The target is a GatB/YqeY domain-containing protein from Candidatus Collierbacteria.

Target sequence: MVSAQKSGDSRLLGALRLIVSELSYAQVDHKDGELPDEDVVRVLFKEAKKRKESMDIYEKAGALDRVEQERYELGIITRYLPEMMAEKDVEVEVDKVAAETGLVGGRLMGAVMGRLKGKAEGAVINKIVNEKYKG

Starting binder sequence: SLDEEAERIIRGMSPRGLEALAPGAPRLPPDIAEELREVIAELREAIDEDDRERRARQARRIREILERMPDPQQRRIFILRVAIAILQ

Co-folded model of the target and the binder:
Amino acid sequence: MVSAQKSGDSRLLGALRLIVSELSYAQVDHKDGELPDEDVVRVLFKEAKKRKESMDIYEKAGALDRVEQERYELGIITRYLPEMMAEKDVEVEVDKVAAETGLVGGRLMGAVMGRLKGKAEGAVINKIVNEKYKG
Amino acid sequence: SLDEEAERIIRGMSPRGLEALAPGAPRLPPDIAEELREVIAELREAIDEDDRERRARQARRIREILERMPDPQQRRIFILRVAIAILQ
């Protein structure tokens, strides 16, 4: 059995190297020096989403060791992401966009998702729009 | 905590890692950015001289600078960039 200290160091380094690799790849497409912080956050959100999707797949398959590995990596990535908006705060923004635009249904959903990109989960936005602003 | 983790990471930083920190400073208020540059220069000297006490002191100063950053997201990304610099 690998000791918790040694195992933790190895897993942390692996997660950070994953992040480095993905940021290095994104840097290739960015010609004006160091990636802006918003682009770094965008890469981190993408990687976090991949981990969440993999966890769902592995959980349904009963591959609990793989779920735990994905959860660990997700935890490291999440340290560097902004806190996601609470559903209450998302509802405030959906109401605001609806009042500003007059949109409903899918068009409202698209507008809110664009406005709250990186700050709110799409499922939360979808829930609120379907509950209050069904087109 | 992230601030304590940042201090530990910075304390173990290599000279190559220090070079990566300087480009990250432009997003900081000018007085904080200048202070950070000074601390990084002192930390580099401490690393070159293998002076563990000076390394610890300068790492602590960087943590104190991080506590003064007005934007929590700016602080989180700065810490990530520090961690990345250590790996290289």

Every structure and outcome described here was computed, and none was measured.

The first candidate was L80V/R81S. Binder L80 lay against target I19, L44 and Y80, while binder R81 formed salt bridges with target E34 and D37 and a hydrogen bond to the backbone of L35. The candidate was predicted to come out far behind the running best, the starting design. It could not be placed reliably on the target. Valine is shorter than leucine and serine has no charge, so hydrophobic contact and ion pairing may both have suffered.

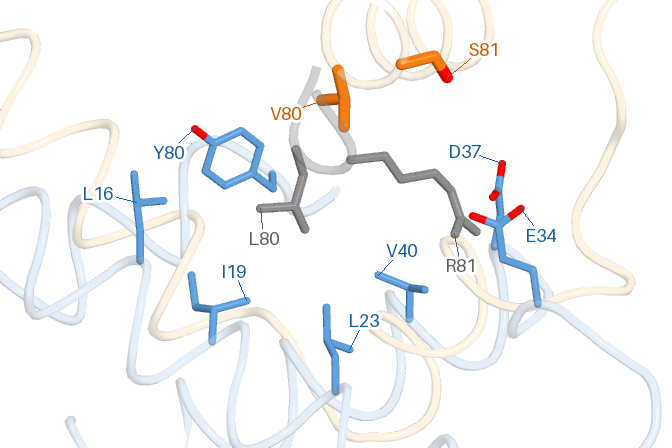
L80V/R81S laid onto the earlier pose near target I19, E34, D37 and Y80, with old side chains gray, new ones orange and target residues blue. These views use one predicted model apiece and draw its polar contacts as dashes; the discussion ignores those that don't recur across predictions.

In Q73R/R76H, binder Q73 had touched target V41 and hydrogen-bonded to the backbone of Y80, and binder R76 had rested against target Y80 and L81, bonding to the latter's backbone. Once both mutations were made, the predicted interaction was severely undermined. No dependable binding geometry emerged. Backbone hydrogen bonds require precise reach, which a longer arginine or a shorter histidine may have missed.

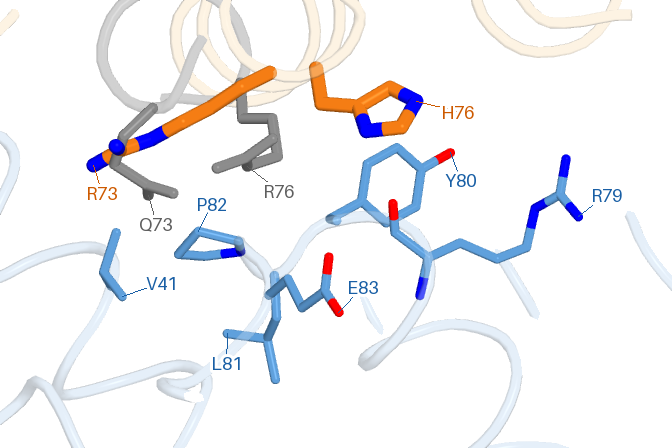
Q73R/R76H near target V41, Y80 and L81.

L2I/L87M changed binder L2, which touched target Y80, and binder L87, which touched target L16 and R17. With these introduced, modelled binding held steady, and the starting design was kept. I2 added target R79 and M87 added target L13, while binder A83 lost touch with target L16. Both positions apparently tolerated another hydrophobic side chain.

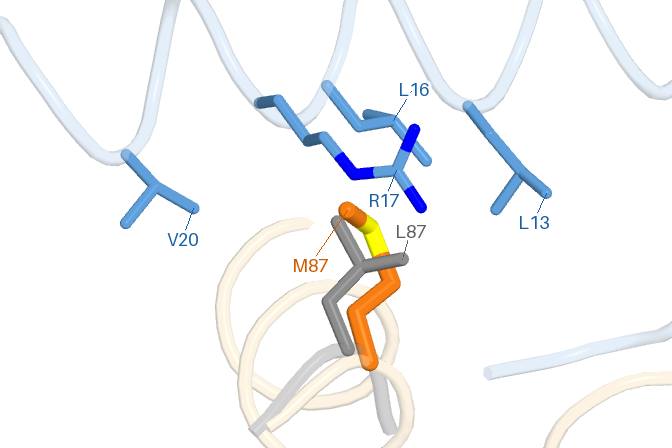
L87M near target L13, L16 and R17.

E5K/L80F/R81Q/L87Q reversed the charge of binder E5, which paired with target R79. It also altered both leucines on the binder's fifth helix that met the target, along with the arginine facing target E34 and D37. Against the running best, predicted binding was weaker. The binder's placement was uncertain. Removing salt bridges and putting a polar amide beside target L16 were plausible costs, but could not be separated.

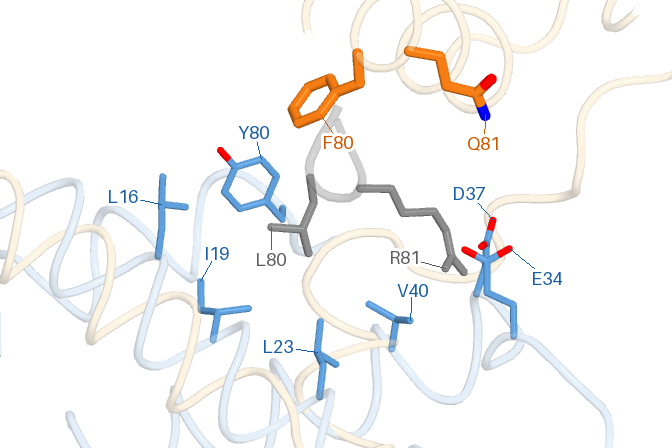
L80F/R81Q laid onto the earlier pose near target I19, E34, D37 and Y80.

P23A/L80S replaced binder P23, which had no lasting target contact, and binder L80, nestled among target I19, L44 and Y80. Judged against the running best, it conferred greatly diminished binding in the prediction. No credible complex formed. A small hydroxyl side chain poorly suits a nonpolar hollow, making L80S the likelier cause.

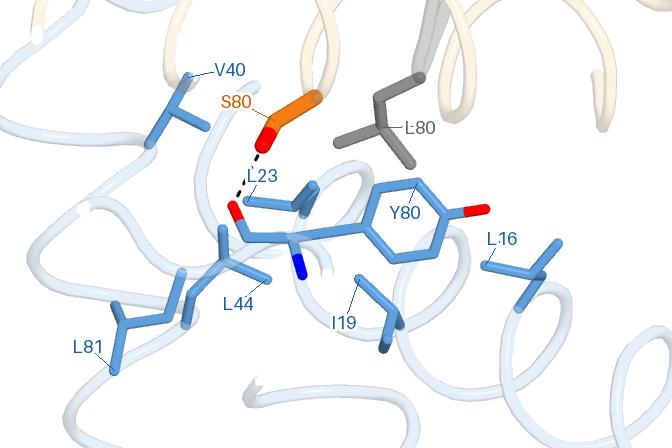
L80S near target I19, L44 and Y80.

R27F/Q74E/R76T/R81E removed three binder arginines: R27 paired with target E38, R76 bonded to the target's L81 backbone, and R81 paired with target E34 and D37. Binder Q74 only grazed target D37. Predicted binding was far worse than that of the running best. The pose was unresolved, but the mutations probably turned attraction into repulsion by presenting glutamates to an acidic patch.

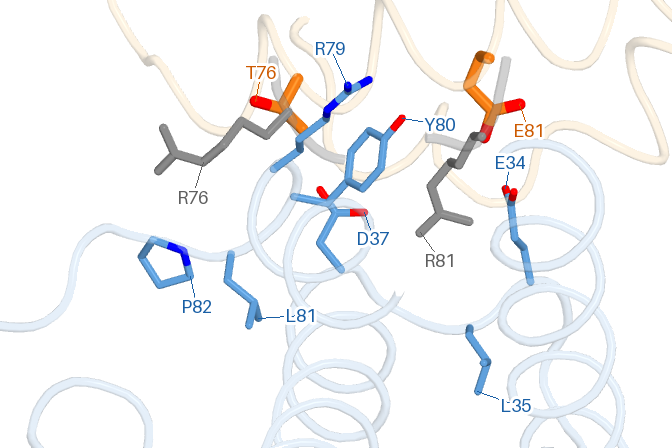
R76T/R81E laid onto the earlier pose near target E34, D37 and L81.

In G24Q/R27S/A83E/L87I, binder G24 had made no steady contact, R27 had paired with target E38, A83 had touched target L16, and L87 had touched target L16 and R17. The candidate was predicted to come out ahead and became the running best. Binder E83 hydrogen-bonded to target Y80, and I87 reached target L13 as well as L16 and R17. Neither Q24 nor S27 engaged the target steadily, so the E38 salt bridge was dispensable in this combination. The new hydrogen bond and broader hydrophobic contact may each have helped.

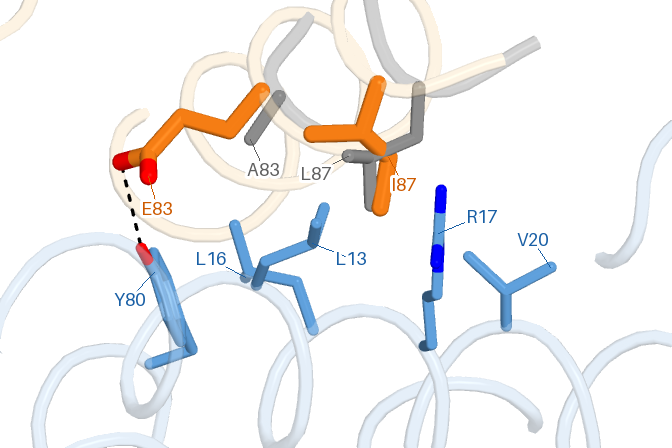
A83E/L87I near target L13, L16, R17 and Y80.

L80G/R81E changed the binder leucine lying against target I19, L44 and Y80 and the arginine bridging target E34 and D37. With both mutations made, the modelled interaction was badly undermined. There was no trustworthy pose to inspect. Glycine fills no space and tends to destabilize helices, and glutamate would be expected to repel the target's carboxylates.

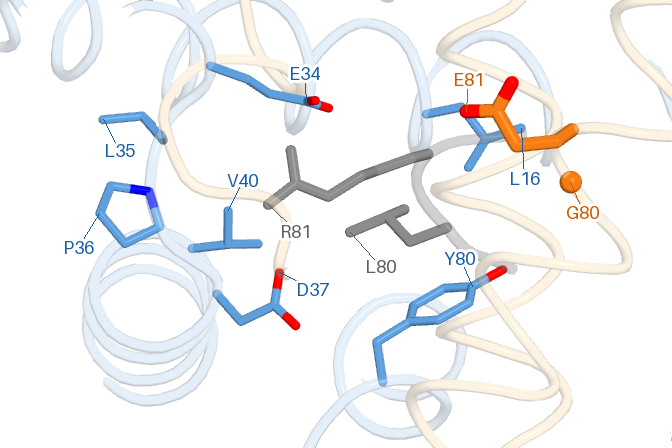
L80G/R81E laid onto the earlier pose near target E34, D37 and Y80.

P23R/R75V involved two binder residues without persistent target contacts. Introducing it gave tighter predicted binding, and it became the running best. The new residues also stayed clear of the target, but binder Q73 gained contact with target P82, and binder E83 with target L16. The effect was presumably indirect, perhaps a change in how the binder's helices settled.

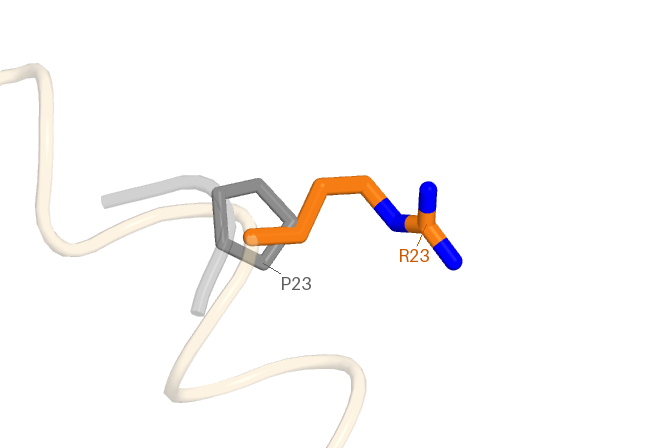
P23R, with the old binder laid onto the new pose and no target residue near enough to draw.

L80V/I87L altered binder L80, against target I19, L44 and Y80, and binder I87, against target L13, L16 and R17. Compared with the running best, computed binding was much weaker. The complex was poorly defined. Leucine at 87 had been compatible with a defined interface in the starting design, so suspicion fell mainly on valine's shorter reach at 80.

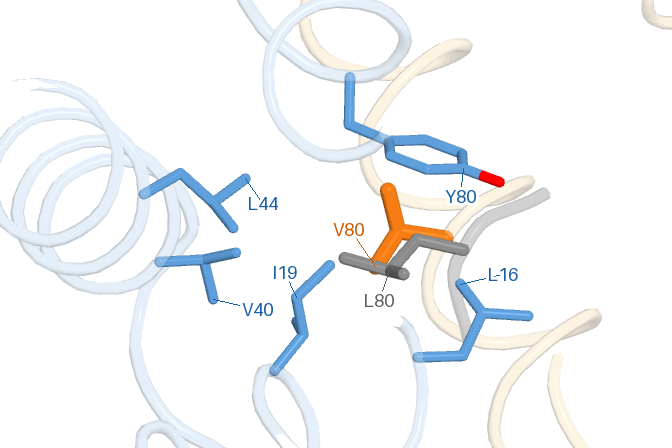
L80V near target I19, L44 and Y80.

In R76K/I87V, binder R76 had touched target Y80 and bonded to the L81 backbone, and binder I87 had covered target L13, L16 and R17. The pair conferred essentially no change in predicted binding and was not carried forward. K76 kept the arginine's contacts, suggesting that another long, flexible hydrogen-bond donor could serve. V87 retained target L13 and L16 but lost R17, and binder Q73 left target V41.

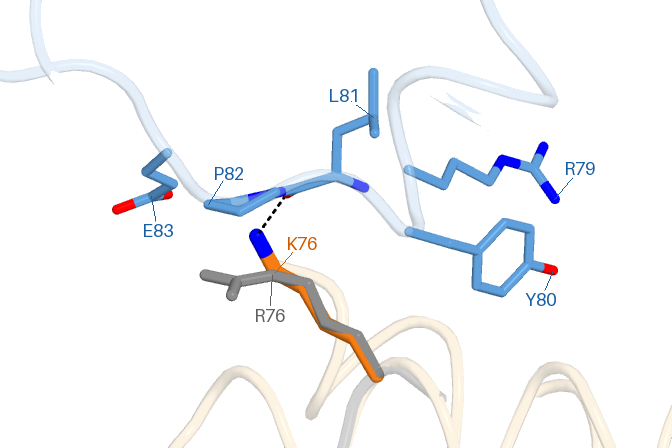
R76K near target Y80 and L81.

Q24L/L80A replaced binder Q24, which brushed target E34, and binder L80, still among target I19, L44 and Y80. Modelled binding was far worse than that of the running best. No convincing arrangement of the two chains was found. Alanine favors helices, so unfilled space seemed a likelier explanation than a disrupted helix, although Q24L may have contributed.

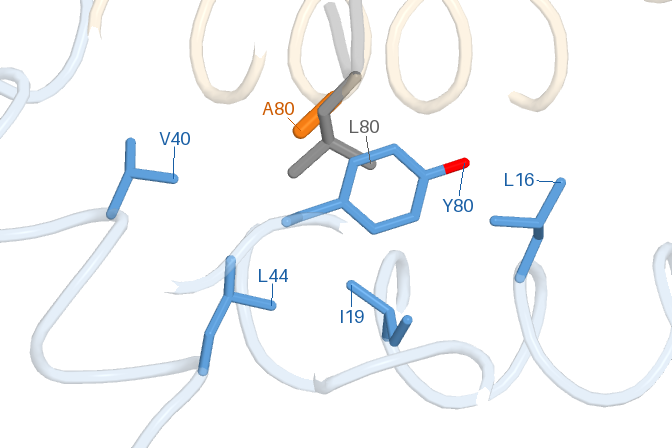
L80A near target I19, L44 and Y80.

M69A/V82I changed binder M69, in a loop, and binder V82, on the fifth helix, neither in steady contact with the target. It was predicted to come out ahead and took over as the running best. A69 and I82 made no steady target contact either, so the contacts did not explain the gain.

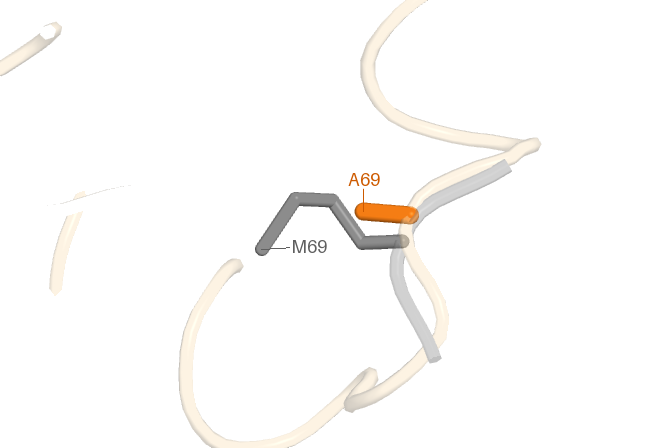
M69A, with no target residue near enough to draw.

In Q24E/L80I/E83L/Q88K, binder Q24 and Q88 had skimmed target E34 and V20, respectively. Binder L80 had touched target I19 and Y80, and binder E83 had hydrogen-bonded to that tyrosine. Once these mutations were made, the predicted interaction was greatly weakened. E24 sat near the like-charged target E34, I80 lost target I19, and L83 traded the hydrogen bond for nonpolar contact with target L16 and Y80. K88 met target S24, and binder I84 and I87 gained target L23 and V20. However, binder Q73 and I77 both left target V41, and Q73 lost its backbone bond. Gains at one end of the helix apparently could not offset the repulsion and the losses elsewhere.

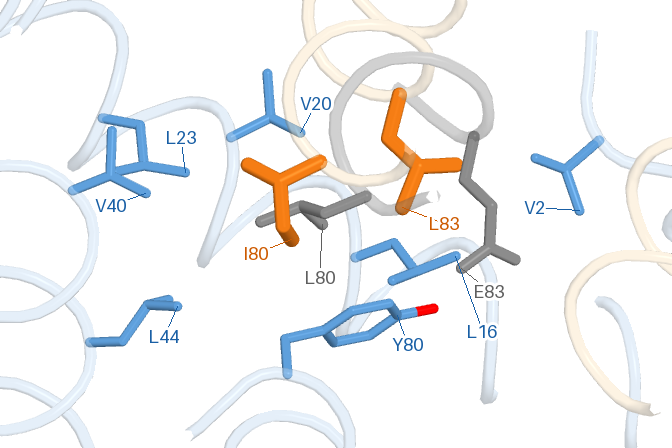
L80I/E83L near target L16, L44 and Y80.

L2M/R81Q changed binder L2, beside target Y80, and binder R81, which held target E34, D37 and the L35 backbone. With these introduced, binding was predicted to be looser. M2 kept target Y80 and added R79, but Q81 made no lasting contact, and binder I77 lost target V41. The shorter, neutral amide probably could not replace arginine's reach and charge.

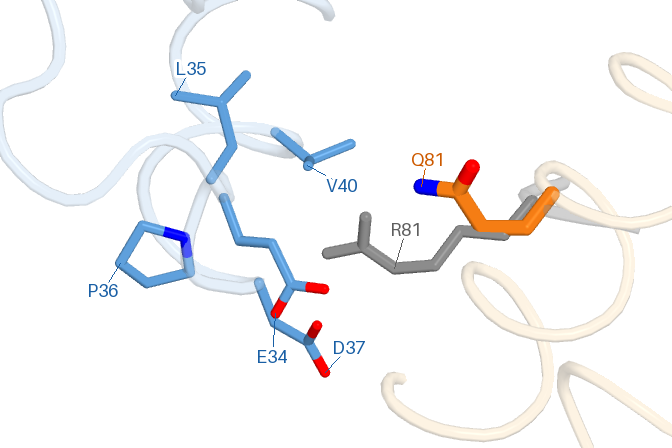
R81Q near target E34, L35 and D37.

In L2P/Q24R/L80F/R81A, binder L2 had touched target Y80, Q24 had grazed target E34, L80 had met target I19 and Y80, and R81 had bridged target E34 and D37. Against the running best, predicted binding was far weaker. R24 paired with target E34, and F80 spread across target I19, L23, V40, L44 and Y80. P2 and A81 disengaged, however, and binder Q73 lost target V41. The hollow could accommodate a ring, but neither that nor the new salt bridge appeared to compensate for the lost contacts.

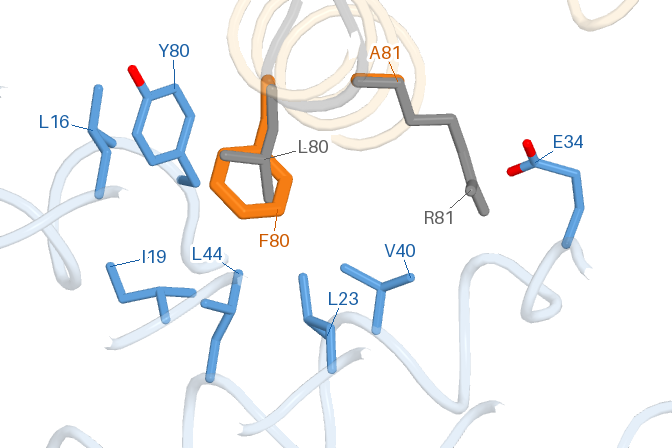
L80F/R81A near target I19, L23, E34, L44 and Y80.

I9A/A20I/V75K/I87L changed three binder residues with no steady target contact, plus binder I87, which covered target L13, L16 and R17. Judged against the running best, it conferred diminished binding in the prediction. A9, I20 and K75 stayed off the target, and L87 lost target L13. Binder R81 no longer engaged target E34, which binder Q24 now touched. Either loss could have mattered, as could altered packing within the binder.

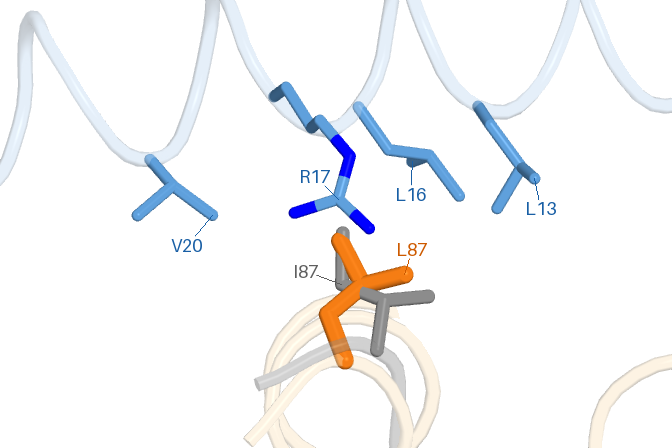
I87L near target L13, L16 and R17.

The best design overall carried P23R/G24Q/R27S/M69A/R75V/V82I/A83E/L87I. Its interface was modelled with confidence, and its predicted binding was far better than that of the starting design.

Final binder sequence: SLDEEAERIIRGMSPRGLEALARQAPSLPPDIAEELREVIAELREAIDEDDRERRARQARRIREILERAPDPQQVRIFILRIEIAIIQ

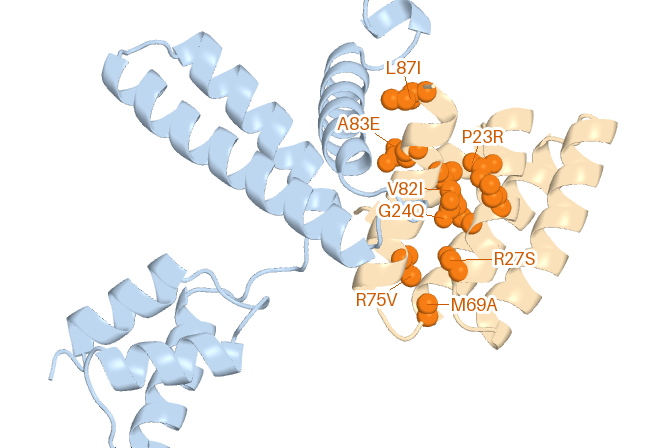
The final complex, with the target pale blue, the binder pale orange and side chains that differ from the start as orange spheres.

The predictions favored an interface carried by the binder's fifth helix, with hydrophobic side chains along its face. Binder I77 met target D37, V40 and V41, L80 met I19 and Y80, I84 met V20, and I87 met L13, L16 and R17. Every candidate that replaced binder L80 fared worse, though each carried other mutations too. Position 87 was more forgiving, with isoleucine, methionine and valine all reaching target L13. Binder L2 added a nonpolar contact with target Y80.

Around these, the predictions favored well-placed polar groups: arginine at binder 81 for target E34, D37 and the L35 backbone, glutamine at 73 for the target's Y80 backbone, arginine or lysine at 76 beside target Y80 and L81, and glutamate at 83 for a hydrogen bond to target Y80. They argued against small or polar residues at binder 80, losing the positive charge at 81, and placing acids near target E34 and D37. Positions away from the interface also appeared worth varying, since two of the predicted gains came from mutating only such residues.